# Fitting a nanobody to a helical face of a Fic/DOC family protein

The site on this Fic/DOC family protein posed a problem of mixed chemistry. Its largely helical surface set hydrophobic and aromatic side chains among charged ones, so a binder had to cover the former without leaving the latter short of polar partners. All structures and effects described here were computed, and none was confirmed by experiment.

Target sequence: MAPAIPEKTFEDILDFHVKFERIHPFQDGNGRVGRLIMFKECLKYNIVPFIIEDNLKMFYYRGLKEWDNEKGYLTDTCLTAQDKYKAYLDYFRITY

Starting nanobody: QVQLVESGGGLVQPGGSLRLSCAASGSDFRFIYYGWYRQAPGKQRELVAHILLAGTTKYADSVKGRFTISRDNAKNTVYLQMNSLKPEDTAVYYCNEAPAGFGKYDEEDDDEYTSWGQGTQVTVSS

Backbone model:
Amino acid sequence: MAPAIPEKTFEDILDFHVKFERIHPFQDGNGRVGRLIMFKECLKYNIVPFIIEDNLKMFYYRGLKEWDNEKGYLTDTCLTAQDKYKAYLDYFRITY
Amino acid sequence: QVQLVESGGGLVQPGGSLRLSCAASGSDFRFIYYGWYRQAPGKQRELVAHILLAGTTKYADSVKGRFTISRDNAKNTVYLQMNSLKPEDTAVYYCNEAPAGFGKYDEEDDDEYTSWGQGTQVTVSS
């Protein structure tokens, strides 16, 4: 039997995140609440989570802006961040 | 300042293959989008392919299905695999930073690049 956990893809999680960020324009403009929710959603669906650090922020904001036209920009940025998070897990010998 | 050196060009017959290399130095390679461009005699330089940070790619319609851009972050190198070469692919090929995904190369943006290398000549002769 397949696992009982509902399937969500990486793209599904990003799509929800983009829509969330459009609805909740916080005064600081950082999107930290939305990214925290996205991190939790990754964990829920057994996807390695990631953190958007300062060196990726410009790519991240552009990716949000371009999502309806080209999903590849945000996806590529988030995969880059995920690769770094995986490297930390590997360094600390945490299986995923 | 990033320094980019192209290599791998040559003379091939139509239908042949070549692999171009672009060695980058003096830069934070991992956080730069890269592109391969070409310039045929008497024509403007055009973006042929670009590659994003995690390897997402986009190609000019004239080369889709025949060319493959890739990057090796460990070697600070960008590649262009060119298959099924045609005479119209004859050009000097250059690598440089690529625009952040706004489509094809715009000649007005040419002055925004720091510098172009010497390029590598690809000649496809029948």
């Amino acid at each position: 039997m397949a696992p009982a956990i509902p399937e969500k893809t990486f793209e599904d999680i990003l799509d929800f995140h983009v829509k969330f960020e459009r609805i909740h324009p916080f005064q600081d403009g950082n999107g930290r609440v939305g990214r925290l929710i996205m991190f939790k959603e990754c964990l829920k669906y057994n996807i390695v989570p990631f953190i958007i650090e300062d060196n990726l922020k410009m790519f991240y904001y552009r990716g949000l802006k371009e999502w309806d036209n080209e999903k590849g920009y945000l996806t590529d940025t988030c995969l880059t961040a995920q690769d770094k998070y995986k490297a930390y897990l590997d360094y600390f010998r945490i299986t995923y | 300042q990033v320094q980019l050196v192209e290599s791998g060009g040559g003379l091939v017959q139509p239908g042949g293959s070549l692999r171009l290399s672009c060695a980058a130095s003096g830069s934070d390679f991992r956080f730069i989008y890269y592109g391969w461009y070409r310039q045929a005699p008497g024509k403007q330089r055009e973006l042929v392919a670009h590659i994003l940070l995690a390897g997402t790619t986009k190609y000019a319609d004239s080369v889709k299905g025949r060319f493959t851009i890739s990057r090796d972050n460990a070697k600070n190198t960008v590649y262009l695999q060119m298959n099924s070469l045609k005479p119209e692919d004859t050009a000097v090929y250059y690598c440089n930073e690529a625009p952040a995904g706004f489509g094809k190369y715009d000649e007005e943006d040419d002055d925004e690049y720091t510098s172009w290398g010497q390029g590598t000549q690809v000649t496809v002769s029948s």

Numbering runs sequentially along each chain and follows no antibody scheme. At the start, the binder's CDR1 lay against the target's Asn55, Leu56 and Phe59, CDR2 gathered around its Asp76, and CDR3 reached its Arg62 and Tyr73. Each candidate was made from, and compared with, the best design so far, called the template.

## 1. K104D

The model predicted that K104D, in CDR3, weakened the interface, and the template stayed. Neither lysine nor aspartate touched the target consistently, so the contacts did not explain the loss.

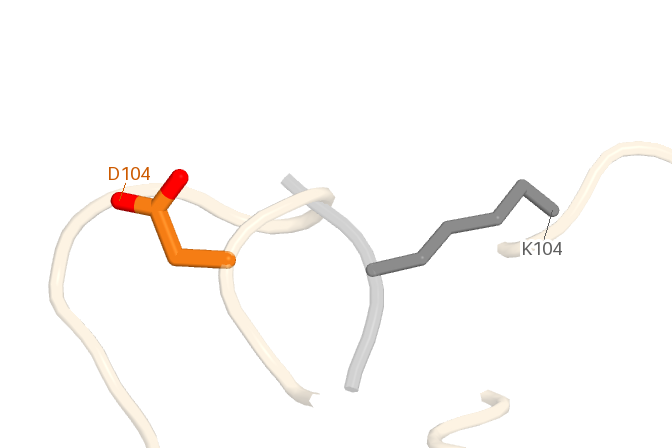
K104D has no target residue near enough to draw, and close-ups show the old side chain in gray, the new in orange and target residues in blue. Throughout, dashed lines are the polar contacts of just the one model drawn; only those that persist from model to model count as bonds in the text.

## 2. F31Y and A100P

With F31Y in CDR1 and A100P in CDR3, predicted affinity rose, and this candidate became the template. Tyr31 kept the phenylalanine's contacts with the target's Asn55 and Leu56 and added a hydrogen bond to Asn55, as a hydroxyl-bearing ring can. Pro100 rested against the target's Arg62, as alanine had, and gained a backbone hydrogen bond to its Tyr73. Either change, or both, could have supplied the gain.

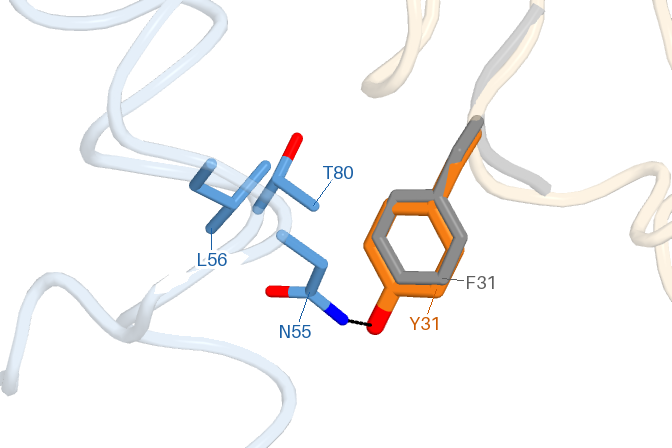
F31Y is shown with target residues Asn55, Leu56 and Thr80.

## 3. Y31K

Given Y31K, the model expected greatly diminished binding, so Tyr31 was kept. The lysine variant could not be placed on the target with confidence, leaving no contacts to interpret. A flexible, charged chain was probably a poor substitute for a ring against the target's Asn55 and Leu56.

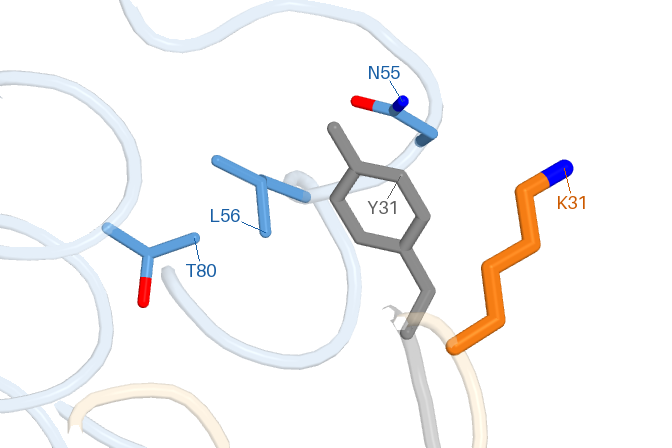
Y31K is overlaid on the template's pose near target residues Asn55, Leu56 and Thr80.

## 4. P99L

In this binder, P99L boosted predicted binding and was carried forward. Proline at this CDR3 position had made no lasting contact, whereas leucine reached the target's Met58 and Phe59, plausibly a good hydrophobic match. The binder also resettled, bringing its Pro100 against the same pair and its Lys104 against the target's Tyr61. Pro100 lost its hydrogen bond to Tyr73, and the binder's Ala54 left the target's Leu79.

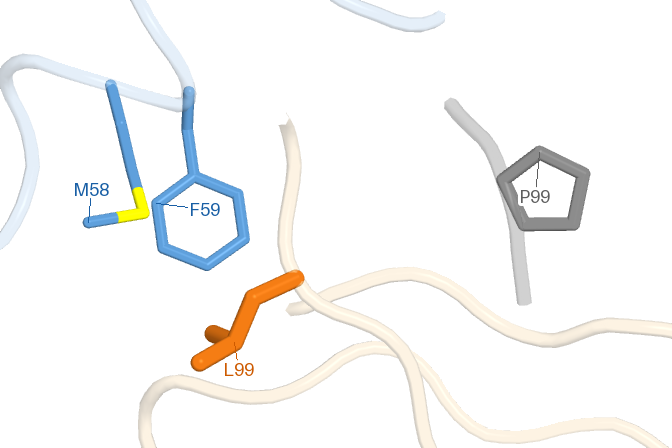
P99L is shown with target residues Met58 and Phe59.

## 5. A54R

The A54R variant was predicted to bind less tightly than the template and was dropped. Alanine in CDR2 had touched the target's Asp76 and bonded to it through the backbone. Arginine kept that bond and added salt bridges to the target's Asp76 and Asp83, plus hydrogen bonds to Thr80 and the helix backbone. However, the binder moved: its Tyr31 no longer lay against Asn55 and Leu56, and its Tyr33 left Tyr73. The attractive local chemistry apparently cost more elsewhere than it earned.

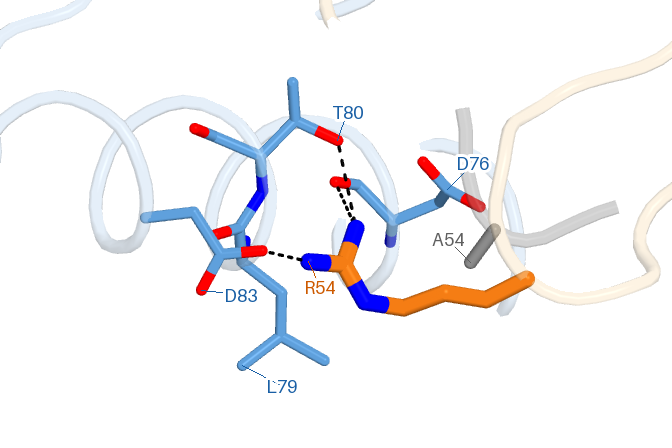
A54R is shown with target residues Asp76, Leu79, Thr80 and Asp83.

## 6. K104E

According to the model, K104E weakened the interface, and lysine stayed. Glutamate gave up the lysine's contact with the target's Tyr61. As the binder shifted, its Pro100 left Met58 and Phe59, and its Asp110 lost a salt bridge to the target's Lys65. Both acids tried here fared worse, perhaps because CDR3 was already strongly acidic.

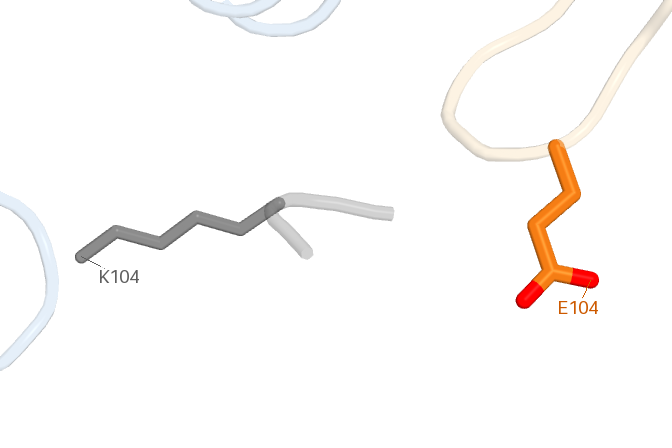
K104E is shown with no target residue close enough to draw.

## 7. K58Y

Predicted affinity rose with K58Y, which gave the next template. This CDR2 lysine had only grazed Glu70, on a target loop. Tyrosine lay against the glutamate and hydrogen-bonded to it, suggesting that a ring with a donor suited it better than an opposite charge did. In the adjusted pose, the binder's Ala54 regained Leu79 and its Gly101 formed a backbone hydrogen bond to Arg62. Leu99 traded the target's Phe59 for Tyr73, while Pro100 left Met58 and Phe59.

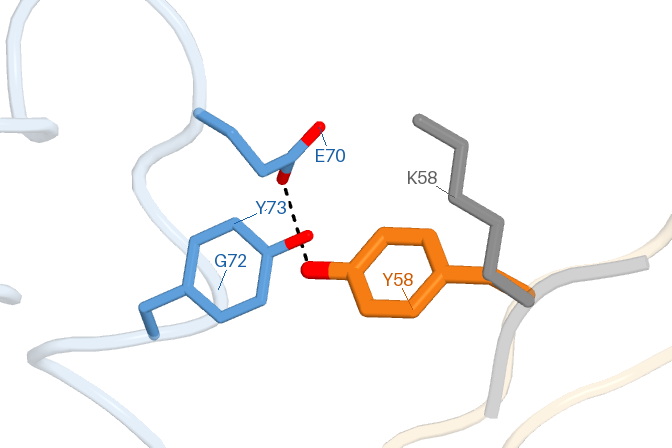
K58Y is shown with target residues Glu70, Gly72 and Tyr73.

## 8. G103D

For G103D, the model expected diminished binding, and the change was discarded. Glycine in CDR3 had brushed the target's Met58, Phe59 and Arg62, but aspartate found no stable partner, even in that arginine. The binder's Leu99 also lost Tyr73, and its Tyr105 lost Met58. The loop may have needed glycine's small size or flexibility.

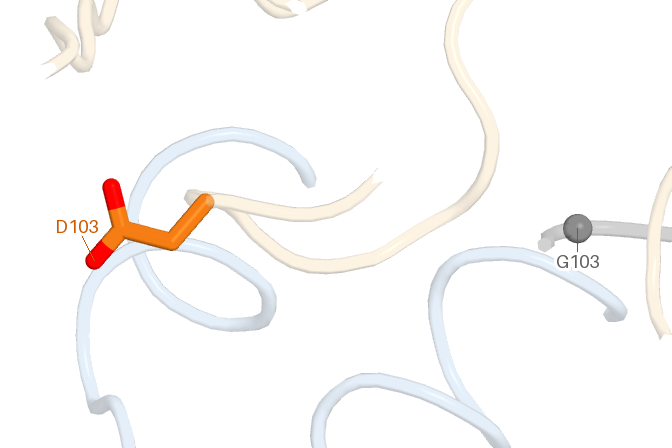
G103D is shown with no target residue close enough to draw.

## 9. L53H

L53H sharply reduced predicted binding and was not kept. The CDR2 leucine had spanned the target's Phe59 and Thr80. Histidine kept Thr80 and the backbone bond to Asp76, but exchanged Phe59 for a hydrogen bond to the target's Asp83. The binder's Tyr31 slid from Asn55 and Leu56 to Thr80, Asp83 and Lys84. Leucine's hydrophobic contact had probably helped hold the binder in register.

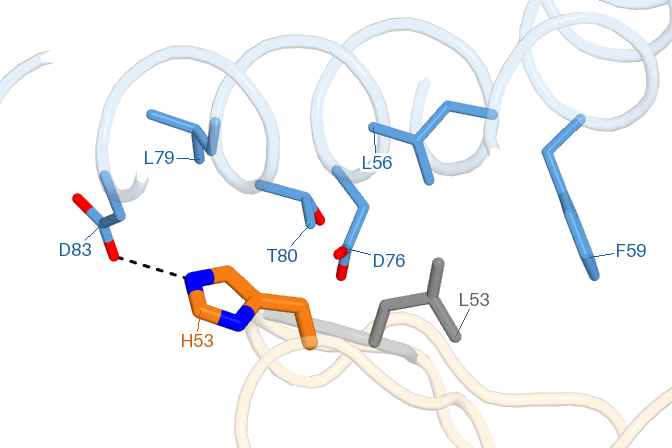
L53H is shown with target residues Leu56, Phe59, Asp76, Leu79, Thr80 and Asp83.

## 10. Y58I

Taken alone, Y58I was predicted to bind far less tightly, so tyrosine remained. Isoleucine touched the target's Glu70 and Tyr73 but could not supply the hydrogen bond to Glu70. The binder repositioned, and its Tyr31 came away from Asn55 and Leu56. Hydrophobic bulk alone seemed insufficient here.

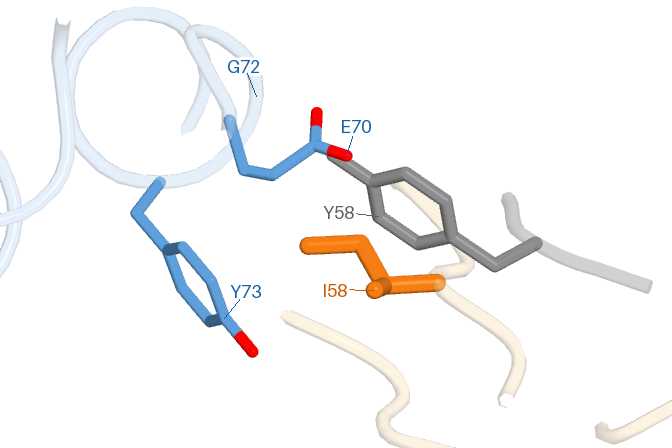
Y58I is shown with target residues Glu70, Gly72 and Tyr73.

## 11. G55K

The model indicated a weaker interface with G55K, and the template stood. Like glycine, the CDR2 lysine bonded to the target's Asp76 through its backbone, and its charge found no partner. In CDR3, Leu99 and Pro100 moved onto the target's Phe59, while Gly101 and Phe102 lost their contacts with its Arg62. Glycine may have allowed a CDR2 turn that larger residues strained.

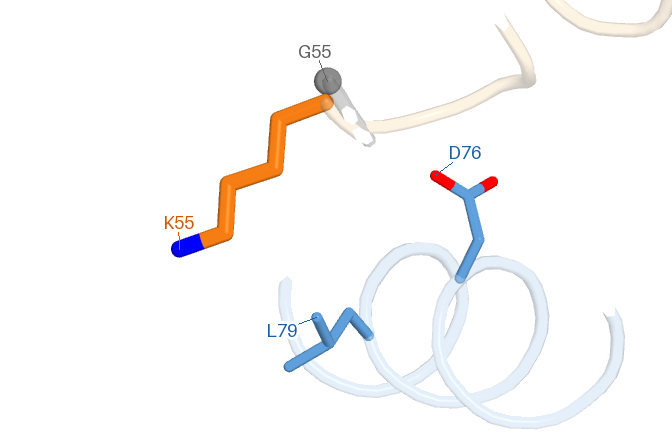
G55K is shown with target residues Asp76 and Leu79.

## 12. G55Y and T56Y

When G55Y and T56Y were combined in CDR2, predicted affinity fell, and neither was kept. Both backbone bonds to the target's Asp76 survived. Tyr55 added contact with the target's Leu79 and a hydrogen bond to Asp83. Tyr56 reached the target's Gly72 and Thr75 but lacked the threonine's side-chain bond to Asp76. The binder's Ala54 stopped resting against Asp76 and Leu79, and its Tyr31 lost the bond to Asn55. The rings may have crowded the turn, though their effects could not be separated.

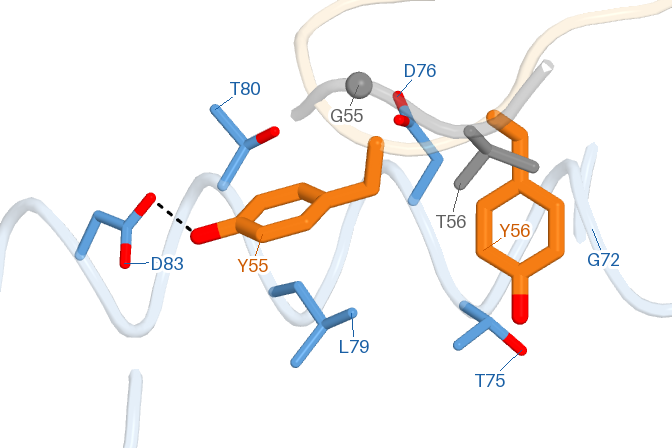
G55Y and T56Y are shown with target residues Gly72, Thr75, Asp76, Leu79, Thr80 and Asp83.

## 13. Y58R

With Y58R, binding was expected to be much poorer, and the template was unchanged. Arginine only skimmed the target's Glu70, as the original lysine had, and the tyrosine's hydrogen bond was gone. So were the contacts that Ala54, Leu99 and Gly101 had gained with K58Y. Of the four residues tried here, only tyrosine both covered and hydrogen-bonded Glu70, which probably explained its advantage.

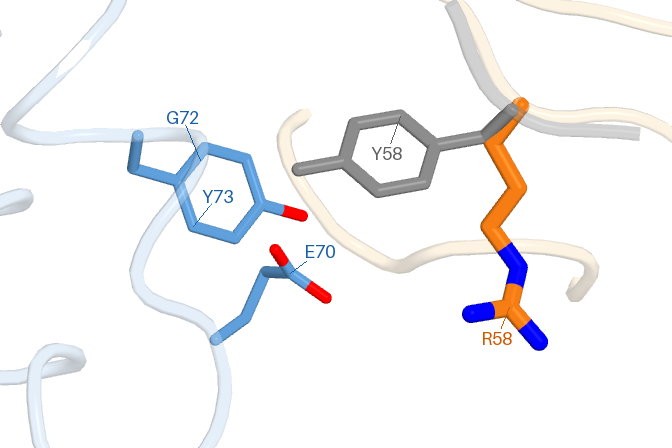
Y58R is shown with target residues Glu70, Gly72 and Tyr73.

## 14. Y33W and L52P

Together, Y33W in CDR1 and L52P in CDR2 greatly reduced predicted binding and were set aside. Tyr33 had lain against the target's Phe59 and Tyr73, and Leu52 against its Tyr73 and Asp76. The model found no reliable placement for the variant. Tryptophan may have been too large, or proline may have distorted CDR2, but neither was tested alone.

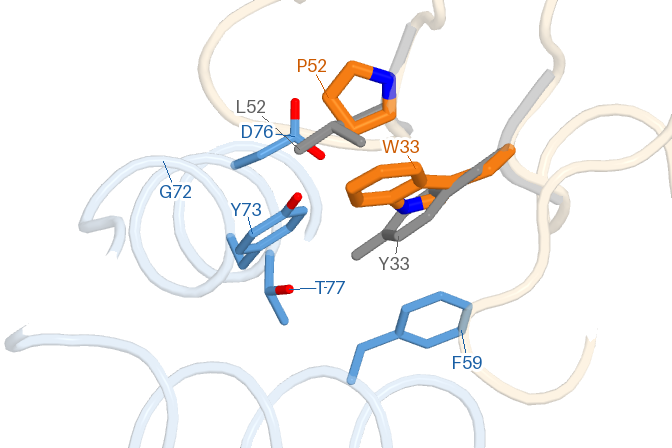
Y33W and L52P are overlaid on the template's pose near target residues Phe59, Gly72, Tyr73, Asp76 and Thr77.

## 15. L53T

The L53T variant was predicted to bind much less tightly and was dropped. Threonine added hydrogen bonds to the target's Asp76 and Thr80 but lost Phe59, and the binder's Tyr31 slid toward Asp83 and Lys84, as it had with histidine. Both polar replacements suggested that hydrogen bonds could not make up for leucine's hydrophobic fit.

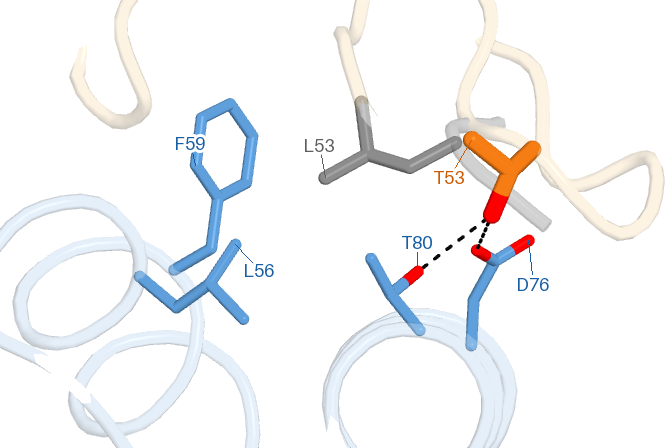
L53T is shown with target residues Leu56, Phe59, Asp76 and Thr80.

## 16. Y33I

The model predicted a far weaker interface for Y33I, and Tyr33 stayed. Isoleucine kept the target's Phe59 but touched its Leu56 in place of Tyr73, and the binder's Tyr31 again abandoned Asn55 and Leu56. Tyrosine's reach across both target rings appeared to steady the pose.

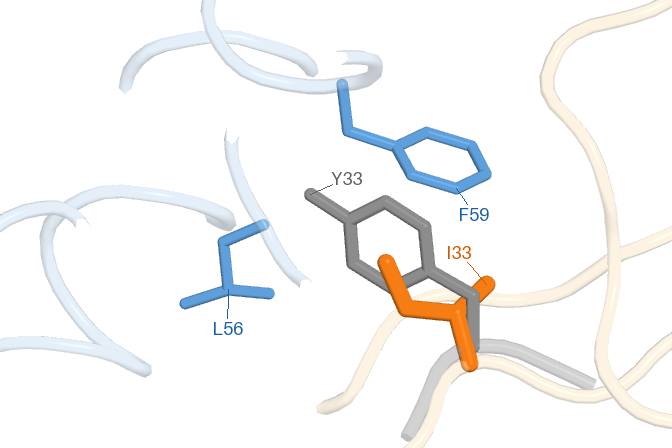
Y33I is shown with target residues Leu56 and Phe59.

## What the predictions favored

The best design was candidate 7, carrying F31Y, K58Y, P99L and A100P. Its interface was modelled with confidence, and its predicted binding was far better than that of the starting nanobody.

Final nanobody: QVQLVESGGGLVQPGGSLRLSCAASGSDFRYIYYGWYRQAPGKQRELVAHILLAGTTYYADSVKGRFTISRDNAKNTVYLQMNSLKPEDTAVYYCNEALPGFGKYDEEDDDEYTSWGQGTQVTVSS

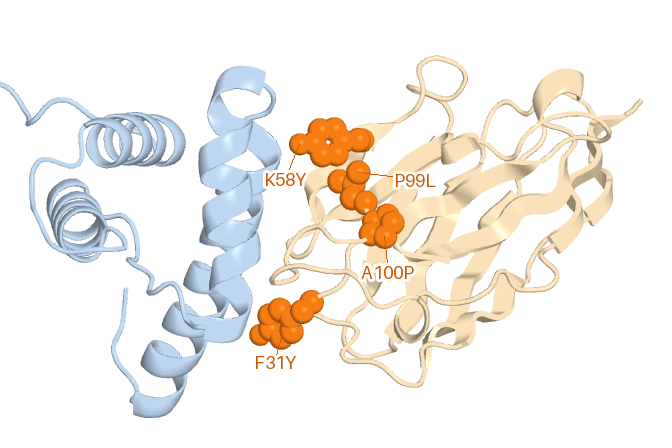
The final complex shows the target in pale blue, the binder in pale orange and the side chains that differ from the start as orange spheres.

The predictions favored hydrophobic cover for the target's Phe59 and Tyr73, supplied by the binder's Tyr33, Leu52, Leu53, Leu99 and Phe102. They also favored a compact CDR2 turn, with the backbone of residues 53 to 56 and the hydroxyl of Thr56 bonding to the target's Asp76. On either side sat a ring able to hydrogen-bond: Tyr31 at the target's Asn55 and Leu56, and Tyr58 at its Glu70. In CDR3, Gly101 bonded to the target's Arg62 and Tyr105 covered its Met58.

The predictions disfavored acids at binder positions 103 and 104, large side chains at 54 and 55, polar residues at 53, and the non-aromatic replacements tried at 31, 33 and 58. Every candidate that reached the target's Asp83 fared worse and disturbed Tyr31, so new polar bonds seemed worth having only when the existing fit survived.